# Editing a nanobody against a DUF2190 family protein

The target, a DUF2190 family protein from Bacillota: MKVAFGGYGEKLVTFETAEGVLAGMPVMMSANGTVAPCAEGKAFCGAAVNVRDGFAAVQLAGYVRLPYTGTAPAVGYQTLAGDGAGKIKADAAGRSVLVVDVDTSAAVCGVIL

The starting binder, a 118-residue nanobody: EVQLVESGGRLVRTGGSLRLSCAASGSISRFLLMGWFRQAPGKEREVVALIVVKFGIAWHADFVKGRFTISRDNAKNTVYLQMNSLKPEDTAVYYCAAADKRTRDEYWGQGTQVTVSS

The two are predicted to dock like this:
């Protein structure tokens, strides 16, 4: 798969993972050095890219694709948070990210973190 | 095949300003994103600024916010980087890059040298 800007400004850090973290989901810090699935209405710190043996590679900056629930996010600067179920949603309590593209058929958006 | 050509890099004094240009040989409307990257000797290439080409919406890395501004001119198929309040740490080769909207193929320029002296 060709991924435009997949390596542009990408910052990956490995954290220990709480139960339930899967690749592709937004995550939040849950303890020192540990990430968990991003809780509903919380600002995610990044997206899990790869999860193995109790550790996750988490993308903290750069372009990443994230699944969304509910109304498709608009292109532009948006405030997004976790939906509590491994996706993101629009939420004023979230974090500001730049939404670059939206695929409504797959319910996925590309964002710059 | 689209080509990207940077220009405008030169020697400037600390605190000075410089405008870089990236001319595309074809329409930039085919691109999802265009942007500026830089690489100093012995360091990894890093993103400086990105622009969502269709809408002209800019993103800037934290280390250049307030000092650099990316913009584009669709009629000229050109992307710009206005660089103000330059610091010696900004010394690098600056690259223009673009990602195709449909294929996600990446195109890169050859780079232009920016040198900031005391």
């Amino acid at each position: 798969m060709k991924v435009a800007f997949g390596g542009y400004g990408e910052k990956l850090v490995t954290f220990e993972t709480a139960e339930g973290v899967l690749a592709g989901m937004p995550v939040m810090m849950s303890a020192n050095g540990t990430v968990a699935p991003c809780a509903e209405g919380k600002a995610f710190c990044g997206a899990a890219v790869n999860v193995r043996d109790g550790f996750a590679a988490v993308q903290l900056a750069g372009y990443v694709r994230l699944p969304y629930t509910g109304t498709a996010p608009a292109v532009g600067y948006q405030t997004l948070a976790g939906d509590g179920a491994g996706k993101i949603k629009a939420d004023a309590a979230g974090r500001s990210v730049l939404v670059v593209d939206v695929d409504t058929s797959a319910a996925v958006c590309g964002v710059i973190l | 095949e689209v080509q990207l050509v940077e220009s405008g890099g030169r020697l400037v004094r600390t605190g000075g300003s410089l405008r870089l240009s990236c001319a595309a040989s074809g329409s930039i409307s085919r691109f999802l994103l265009m942007g500026w990257f830089r690489q100093a000797p012995g360091k990894e290439r890093e993103v400086v600024a990105l622009i969502v080409v269709k809408f002209g919406i800019a993103w800037h890395a934290d280390f250049v916010k307030g000092r650099f501004t990316i913009s584009r001119d669709n009629a000229k198929n050109t992307v710009y980087l206005q660089m103000n309040s330059l610091k010696p740490e900004d010394t690098a080769v600056y690259y223009c890059a673009a990602a195709d909207k449909r294929t996600r193929d990446e195109y890169w320029g050859q780079g232009t040298q920016v040198t900031v002296s005391s």

Residues are numbered sequentially along each chain, not by an antibody scheme. Nothing was measured in a lab: every structure and outcome here was computed.

The site combined a loop near the target's N-terminus, carrying Phe5 and Tyr8, with strands displaying hydrophobic Leu98, Val100 and Ile112 and charged Arg65 and Asp101. The nanobody met it with all three binding loops (CDR1, CDR2 and CDR3) and part of its framework. Each trial edited the best design so far, the incumbent, and was compared with it. Edits carried forward only when the variant became the new incumbent.

## Trial 1: p.Leu33Val/p.Ala58Phe

The p.Leu33Val/p.Ala58Phe variant was predicted to bind more weakly than the incumbent. Binder Leu33 had rested against target Phe5 and Val100, while binder Ala58 made a backbone hydrogen bond to target Tyr77. Valine may have fallen short, or phenylalanine may have crowded CDR2, but the variant had no reliable pose to check.

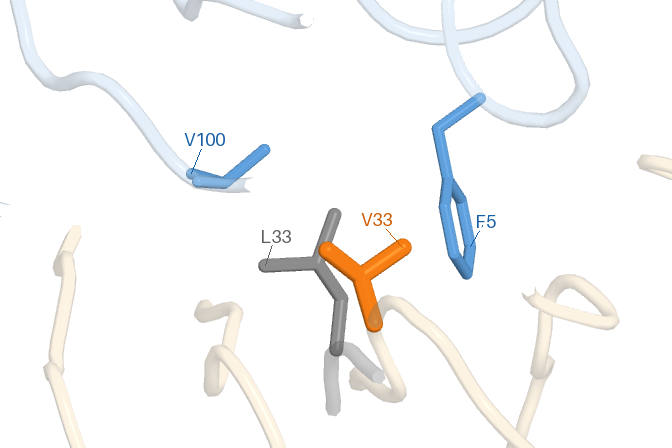
The p.Leu33Val edit beside target Phe5 and Val100, with the old side chain gray, the new one orange and target residues blue. Dashes in these pictures mark polar contacts in a single prediction; the text goes by what most predictions agree on, which may be fewer bonds.

## Trial 2: p.Leu32Ile/p.Leu33Asp

The computed binding outlook for p.Leu32Ile/p.Leu33Asp was likely negative. Both CDR1 leucines had touched target Val100, with the first also reaching Asp101 and the second Phe5. The new contacts were uncertain, though burying a charged aspartate against hydrophobic side chains would plausibly be costly.

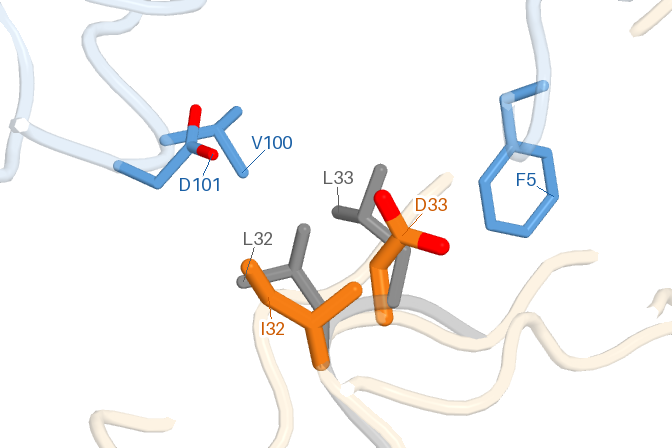
The p.Leu32Ile/p.Leu33Asp variant laid onto the earlier pose, with target Phe5, Val100 and Asp101.

## Trial 3: p.Arg104Ser/p.Asp105Glu

The bottom line on p.Arg104Ser/p.Asp105Glu was poorer predicted binding. In CDR3, Arg104 had contacted target Val3 and formed a salt bridge with target Asp101, despite the like-charged Arg65 nearby. Binder Asp105 had no consistent partner. The variant could not be placed reliably, but small, neutral serine cannot supply that bridge.

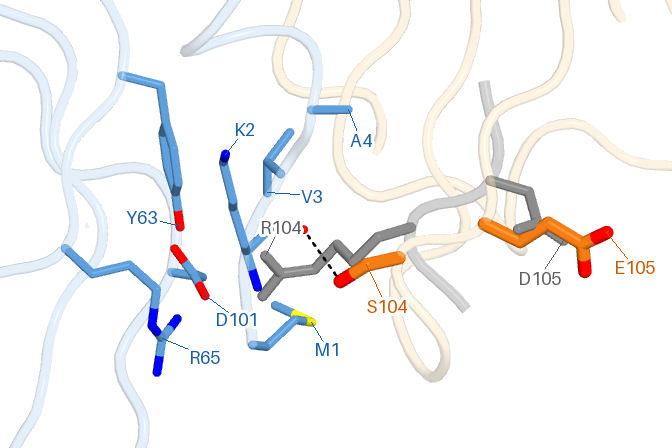
The p.Arg104Ser/p.Asp105Glu edits with target Lys2, Val3, Arg65 and Asp101.

## Trial 4: p.Ala97Val/p.Glu106Tyr

For p.Ala97Val/p.Glu106Tyr, modelled binding was weaker than the incumbent's. Binder Glu106 had hydrogen-bonded to target Tyr8 and the Phe5 backbone, while binder Ala97 only grazed those residues. No dependable pose emerged. An aromatic ring may have been a poor substitute for a carboxylate beside the target's backbone.

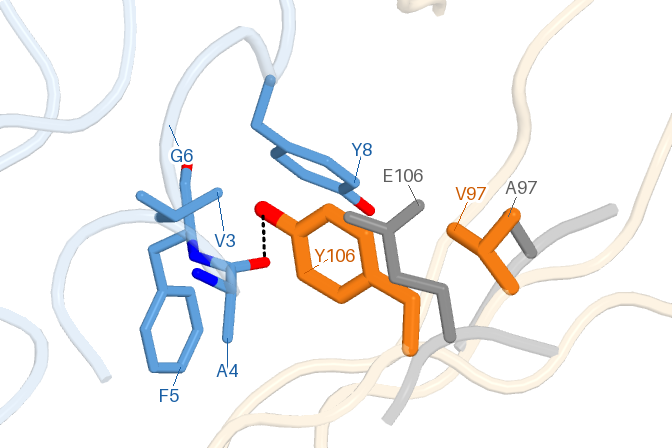
The p.Ala97Val/p.Glu106Tyr edits with target Ala4, Phe5 and Tyr8.

## Trial 5: p.Thr103Ser/p.Arg104Leu

The predicted effect of p.Thr103Ser/p.Arg104Leu on binding was likely negative. Binder Thr103 had made no lasting contact, whereas leucine removed the charge that paired binder Arg104 with target Asp101. That loss was a plausible cause, although the edits were not separated and the new geometry was unresolved.

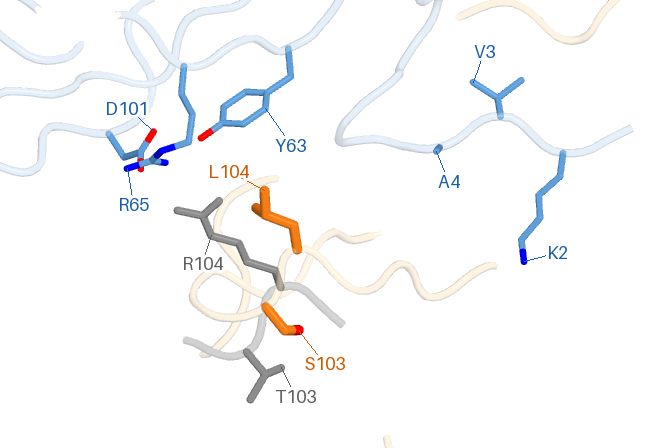
The p.Thr103Ser/p.Arg104Leu edits with target Val3, Arg65 and Asp101.

## Trial 6: p.Arg104Lys/p.Glu106Phe

The verdict on p.Arg104Lys/p.Glu106Phe was poorer computed binding. Lysine kept the positive charge at binder position 104, but phenylalanine's side chain could not reproduce glutamate's hydrogen bonds to the target loop. With no trustworthy pose, the lesson was limited: conserving the positive charge was not enough in this pairing.

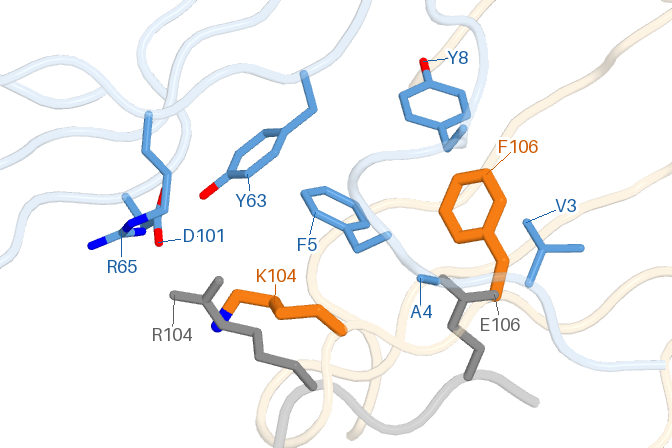
The p.Arg104Lys/p.Glu106Phe edits with target Phe5, Tyr8, Arg65 and Asp101.

## Trial 7: p.Ile57Asn/p.Ala98Ile

The p.Ile57Asn/p.Ala98Ile variant was expected to bind less well than the incumbent. Binder Ile57 had leaned on target Tyr77, and binder Ala98 had just brushed target Phe5. The variant's placement was uncertain. Polar asparagine may have weakened the first contact, or a bulkier residue may have disturbed the second.

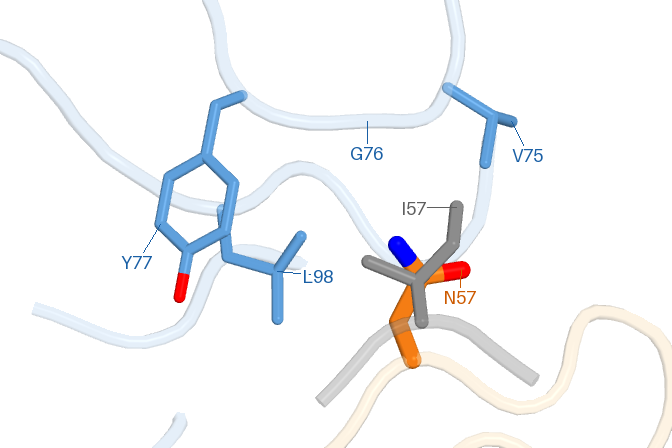
The p.Ile57Asn edit with target Val75, Gly76, Tyr77 and Leu98.

## Trial 8: p.Leu32Tyr/p.Thr103Glu

The modelled binding outlook for p.Leu32Tyr/p.Thr103Glu was likely unfavorable. Binder Leu32 had fitted against target Val100 and Asp101, where a broad, rigid tyrosine might sit less easily. Glutamate added charge at a binder position with no regular partner. No credible pose was available to distinguish these effects.

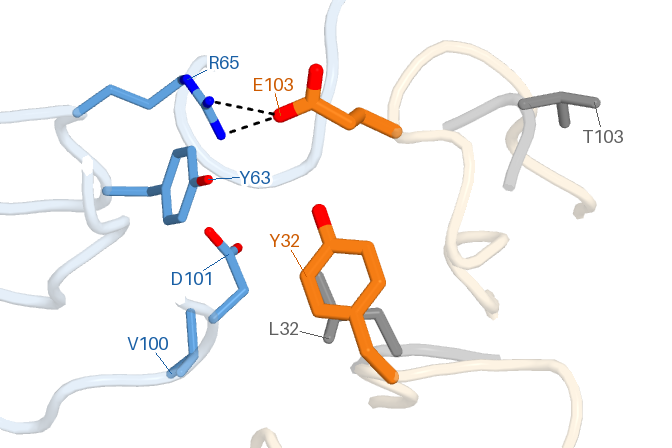
The p.Leu32Tyr/p.Thr103Glu edits with target Tyr63, Arg65, Val100 and Asp101.

## Trial 9: p.Ala98Leu/p.Thr103Ile

For p.Ala98Leu/p.Thr103Ile, the bottom line was poorer predicted binding. Both edits added hydrophobic bulk at CDR3 positions that had offered little beyond Ala98's glancing contact with target Phe5. The new arrangement was unclear, and the old contacts did not explain the decline.

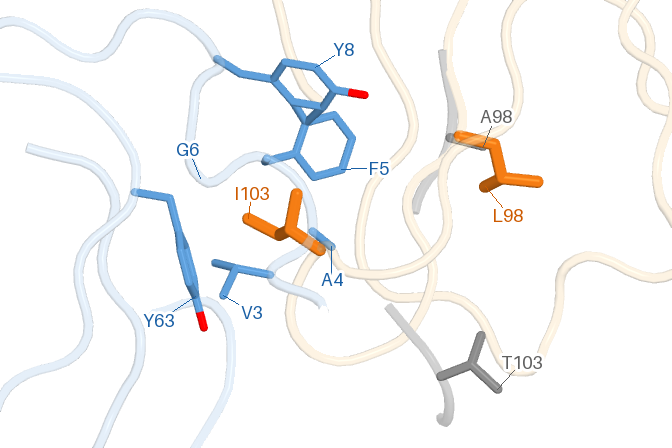
The p.Ala98Leu/p.Thr103Ile variant laid onto the earlier pose, with target Phe5, Tyr8 and Tyr63.

## Trial 10: p.Ala99Ile/p.Thr103Ile

Computed binding for p.Ala99Ile/p.Thr103Ile was weaker than the incumbent's. Binder Ala99 had sat against target Phe5, and the variant lacked a convincing pose. Isoleucine branches close to the backbone and may have fitted awkwardly there, but p.Thr103Ile, shared with the previous trial, could also have been responsible.

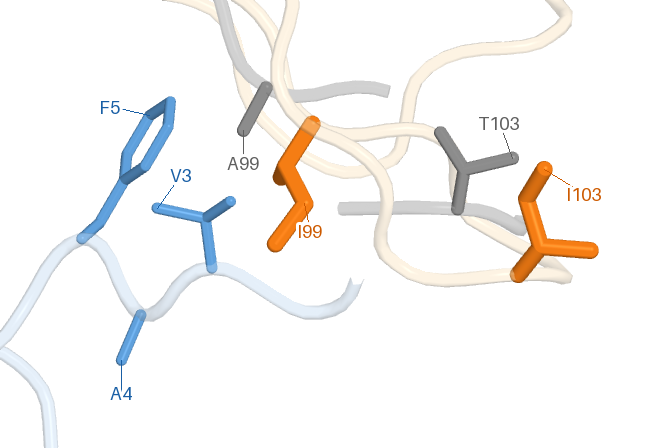
The p.Ala99Ile/p.Thr103Ile edits with target Val3, Ala4 and Phe5.

## Trial 11: p.Ala58Pro/p.Ala99Met

The predicted binding outlook for p.Ala58Pro/p.Ala99Met was strongly positive, and this variant became the incumbent. Binder Met99 kept alanine's contact with target Phe5 and extended to Tyr63, while binder Pro58 preserved the backbone hydrogen bond to target Tyr77. Elsewhere, binder Arg45 gained contact with target Tyr8, and binder Ile57 with target Leu98.

Flexible, unbranched methionine may have filled space beside the aromatic rings, and proline may have steadied CDR2 by restricting its backbone. The edits arrived together, so neither could take sole credit.

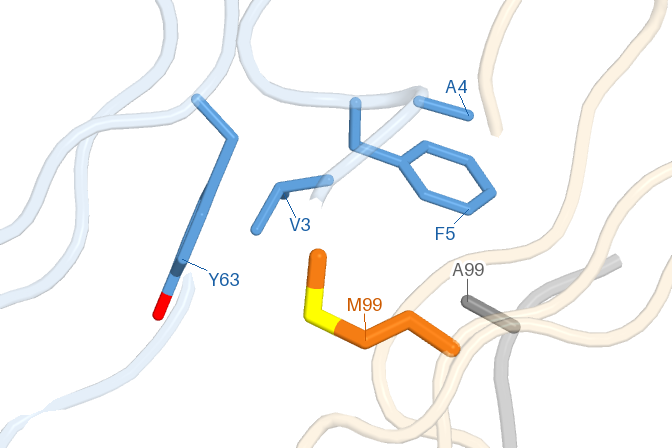
The p.Ala99Met edit with target Val3, Ala4, Phe5 and Tyr63.

## Trial 12: p.Leu32Met/p.Trp59Leu

The verdict on p.Leu32Met/p.Trp59Leu was far poorer predicted binding. In the new incumbent, Leu32 touched target Tyr63, Val100 and Asp101, while Trp59 covered target Leu98 and Ile112. The variant could not be positioned with confidence. Both replacements were hydrophobic, suggesting that shape and coverage mattered too.

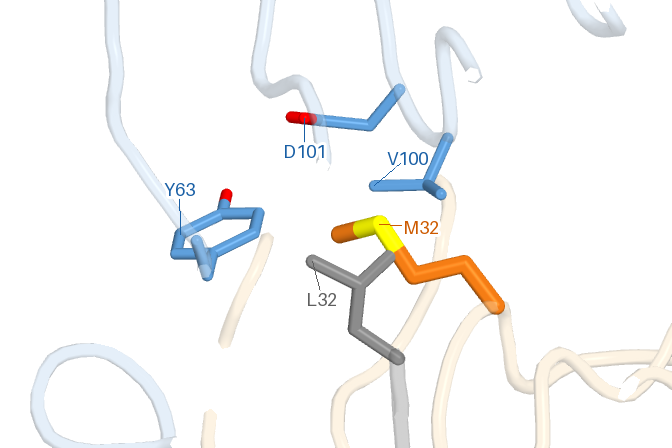
The p.Leu32Met edit with target Tyr63, Val100 and Asp101.

## Trial 13: p.Phe55Tyr/p.Glu106Asp

The p.Phe55Tyr/p.Glu106Asp variant was predicted to bind about as well as the incumbent, which stayed in place. Binder Tyr55 met target Val75 as phenylalanine had. At binder position 106, glutamate's hydrogen bond, by now to the backbone of target Ala4, gave way to one from aspartate to the Phe5 backbone. Similar chemistry apparently preserved similar interactions.

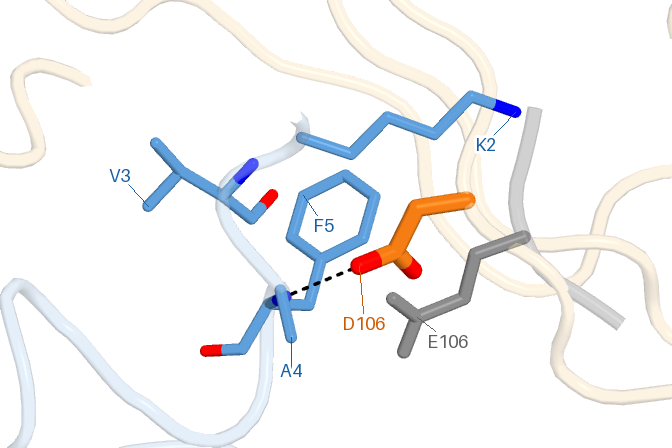
The p.Glu106Asp edit with target Lys2, Val3, Ala4 and Phe5.

## Trial 14: p.Leu50Tyr/p.Val52Leu

The computed binding outlook for p.Leu50Tyr/p.Val52Leu was strongly negative. In CDR2, Leu50 had nestled against target Phe5 and Ile112, and Val52 against target Leu98 and Val100. Enlarging both may have overfilled a close-fitting patch, although there was no reliable pose to confirm it.

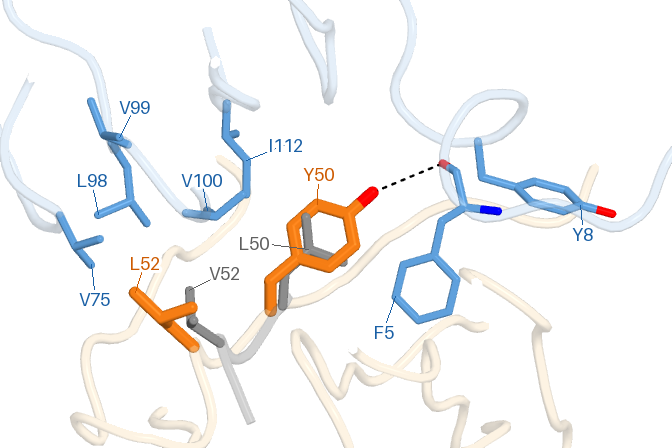
The p.Leu50Tyr/p.Val52Leu edits with target Phe5, Leu98, Val100 and Ile112.

## Trial 15: p.Leu33Met/p.Met99Arg

The bottom line on p.Leu33Met/p.Met99Arg was much poorer modelled binding. Binder Leu33 and Met99 had both engaged target Phe5 and Tyr63, with the leucine also meeting Val100. The new contacts were unresolved. Arginine's charge may have been hard to bury in this cluster, and reshaping the leucine could have contributed.

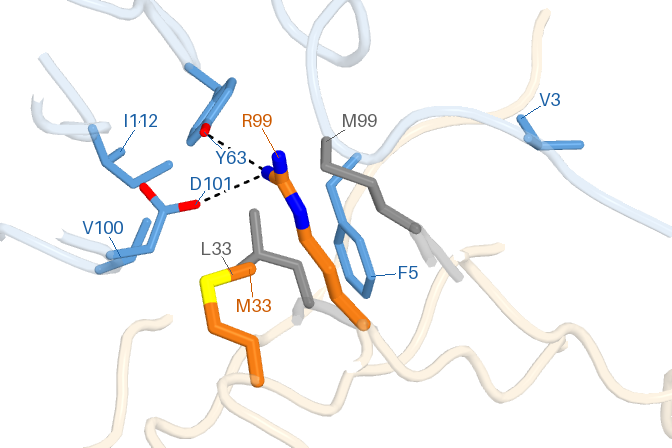
The p.Leu33Met/p.Met99Arg edits with target Phe5, Tyr63 and Val100.

## Trial 16: p.Leu50Asp/p.Val52Trp

Predicted binding for p.Leu50Asp/p.Val52Trp was far weaker than the incumbent's. Aspartate put charge where binder Leu50 had met target Phe5 and Ile112, and tryptophan put a large ring system where binder Val52 had met target Leu98 and Val100. The pose was uncertain, but either change could have spoiled the hydrophobic fit.

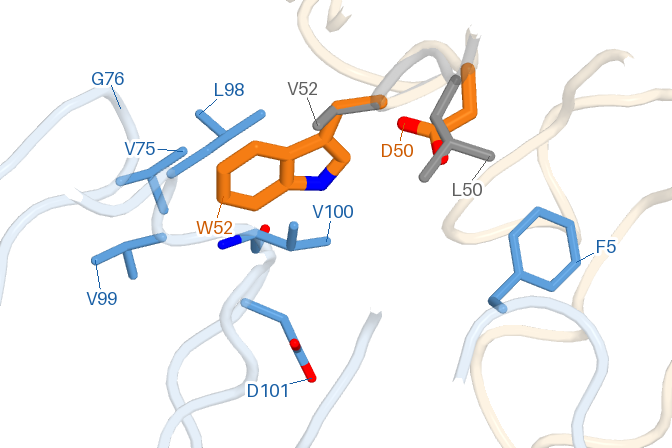
The p.Leu50Asp/p.Val52Trp variant laid onto the earlier pose, with target Phe5, Leu98 and Val100.

## Trial 17: p.Trp59Gln/p.Glu106Gly

The modelled binding outlook for p.Trp59Gln/p.Glu106Gly was sharply negative. Binder Gln59 retained tryptophan's contact with target Leu98 but lost Ile112. Binder Gly106 made a backbone-to-backbone hydrogen bond with target Val3, giving up glutamate's interactions with Ala4 and Phe5. Binder Ala97 also lost contact with target Phe5. The new bond apparently could not offset the thinner packing.

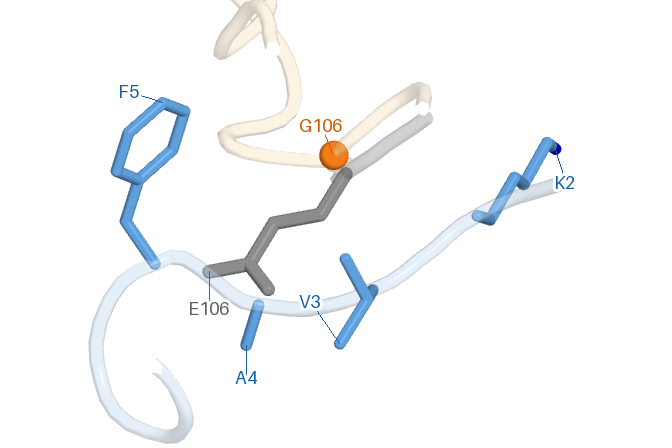
The p.Glu106Gly edit with target Lys2, Val3, Ala4 and Phe5.

## Trial 18: p.Met34Glu/p.Gly35Pro

The verdict on p.Met34Glu/p.Gly35Pro was far poorer computed binding. Both original binder residues had only skimmed target Phe5, and the variant had no dependable placement, so contacts explained little. This methionine usually points into a nanobody's core, and a charge there, followed by a rigid proline, may have disturbed the fold.

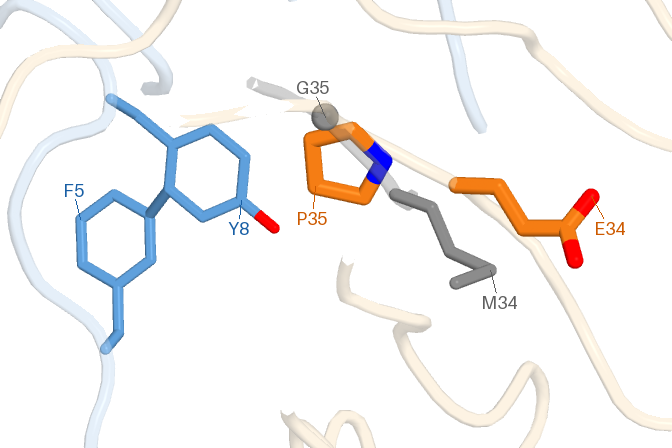
The p.Met34Glu/p.Gly35Pro edits with target Phe5 and Tyr8.

## Trial 19: p.Arg104Tyr/p.Glu106Asp

The p.Arg104Tyr/p.Glu106Asp variant was predicted to bind more strongly than the incumbent and replaced it. Binder Arg104, by then without its original salt bridge, had lain against the like-charged target Arg65. Tyrosine kept that contact and hydrogen-bonded to target Asp101. Binder Asp106 bonded to the backbone of target Phe5 and Gly6, where glutamate had bonded to Ala4. Binder Met99 traded target Tyr63 for Ala4, and binder Trp108 gained target Phe5.

Relief of charge repulsion was a plausible explanation. The even result with p.Glu106Asp in trial 13 hinted at a role for Tyr104, but neither edit was tested alone.

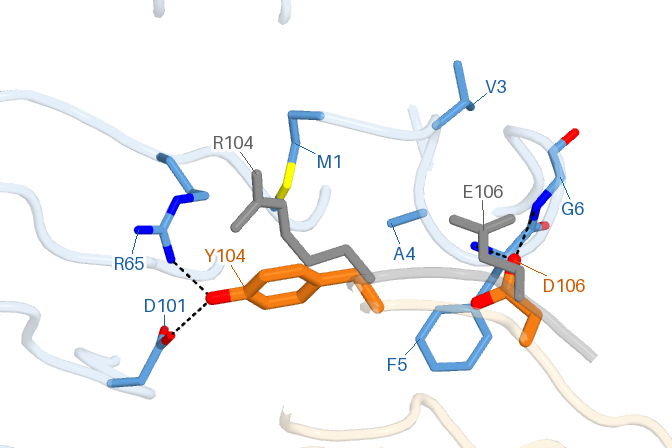
The p.Arg104Tyr/p.Glu106Asp edits with target Ala4, Phe5, Gly6, Arg65 and Asp101.

## What this target asks of a binder

The best design overall carried p.Ala58Pro/p.Ala99Met/p.Arg104Tyr/p.Glu106Asp. Its interface was confidently modelled, and its predicted binding was far better than the starting nanobody's.

Its sequence: EVQLVESGGRLVRTGGSLRLSCAASGSISRFLLMGWFRQAPGKEREVVALIVVKFGIPWHADFVKGRFTISRDNAKNTVYLQMNSLKPEDTAVYYCAAMDKRTYDDYWGQGTQVTVSS

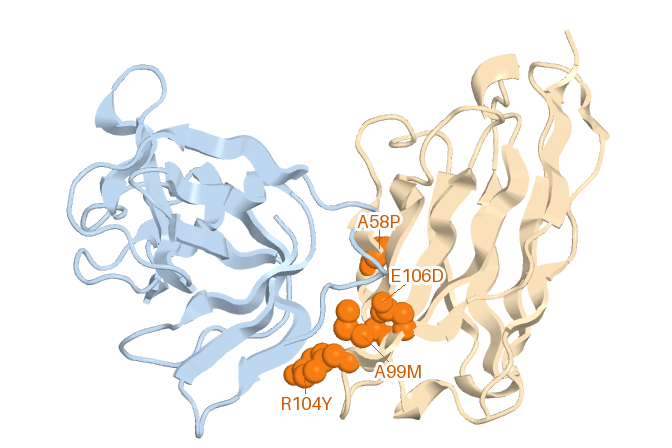
The whole final complex, with the target pale blue, the binder pale orange and side chains that differ from the start as orange spheres.

The predictions favored a closely fitted hydrophobic surface. Binder Leu33, Phe37, Leu50, Met99 and Trp108 gathered around target Phe5, while binder Leu32, Val52, Ile57 and Trp59 helped cover the target's strands. Framework residues, including Phe37, Arg45 and Trp108, held target Tyr8. In CDR2, Pro58 kept a backbone hydrogen bond to target Tyr77, and either phenylalanine or tyrosine seemed acceptable at position 55.

On the polar side, they favored a neutral, hydrogen-bonding aromatic at binder position 104, facing target Arg65 and Asp101, together with a carboxylate at 106 for the target loop's backbone. Binder Asp105 added a salt bridge to target Lys2 in the final model.

Because every trial paired two edits, the cautions about single positions are inferences. The predictions argued against charge at binder positions 33, 50 and 99, extra bulk at 50 and 52, a smaller replacement for Trp59, an aromatic or glycine at 106, and disruption of Met34 and Gly35. They favored hydrophobic side chains sized to the space, bordered by polar groups matched to the target's backbone and charges.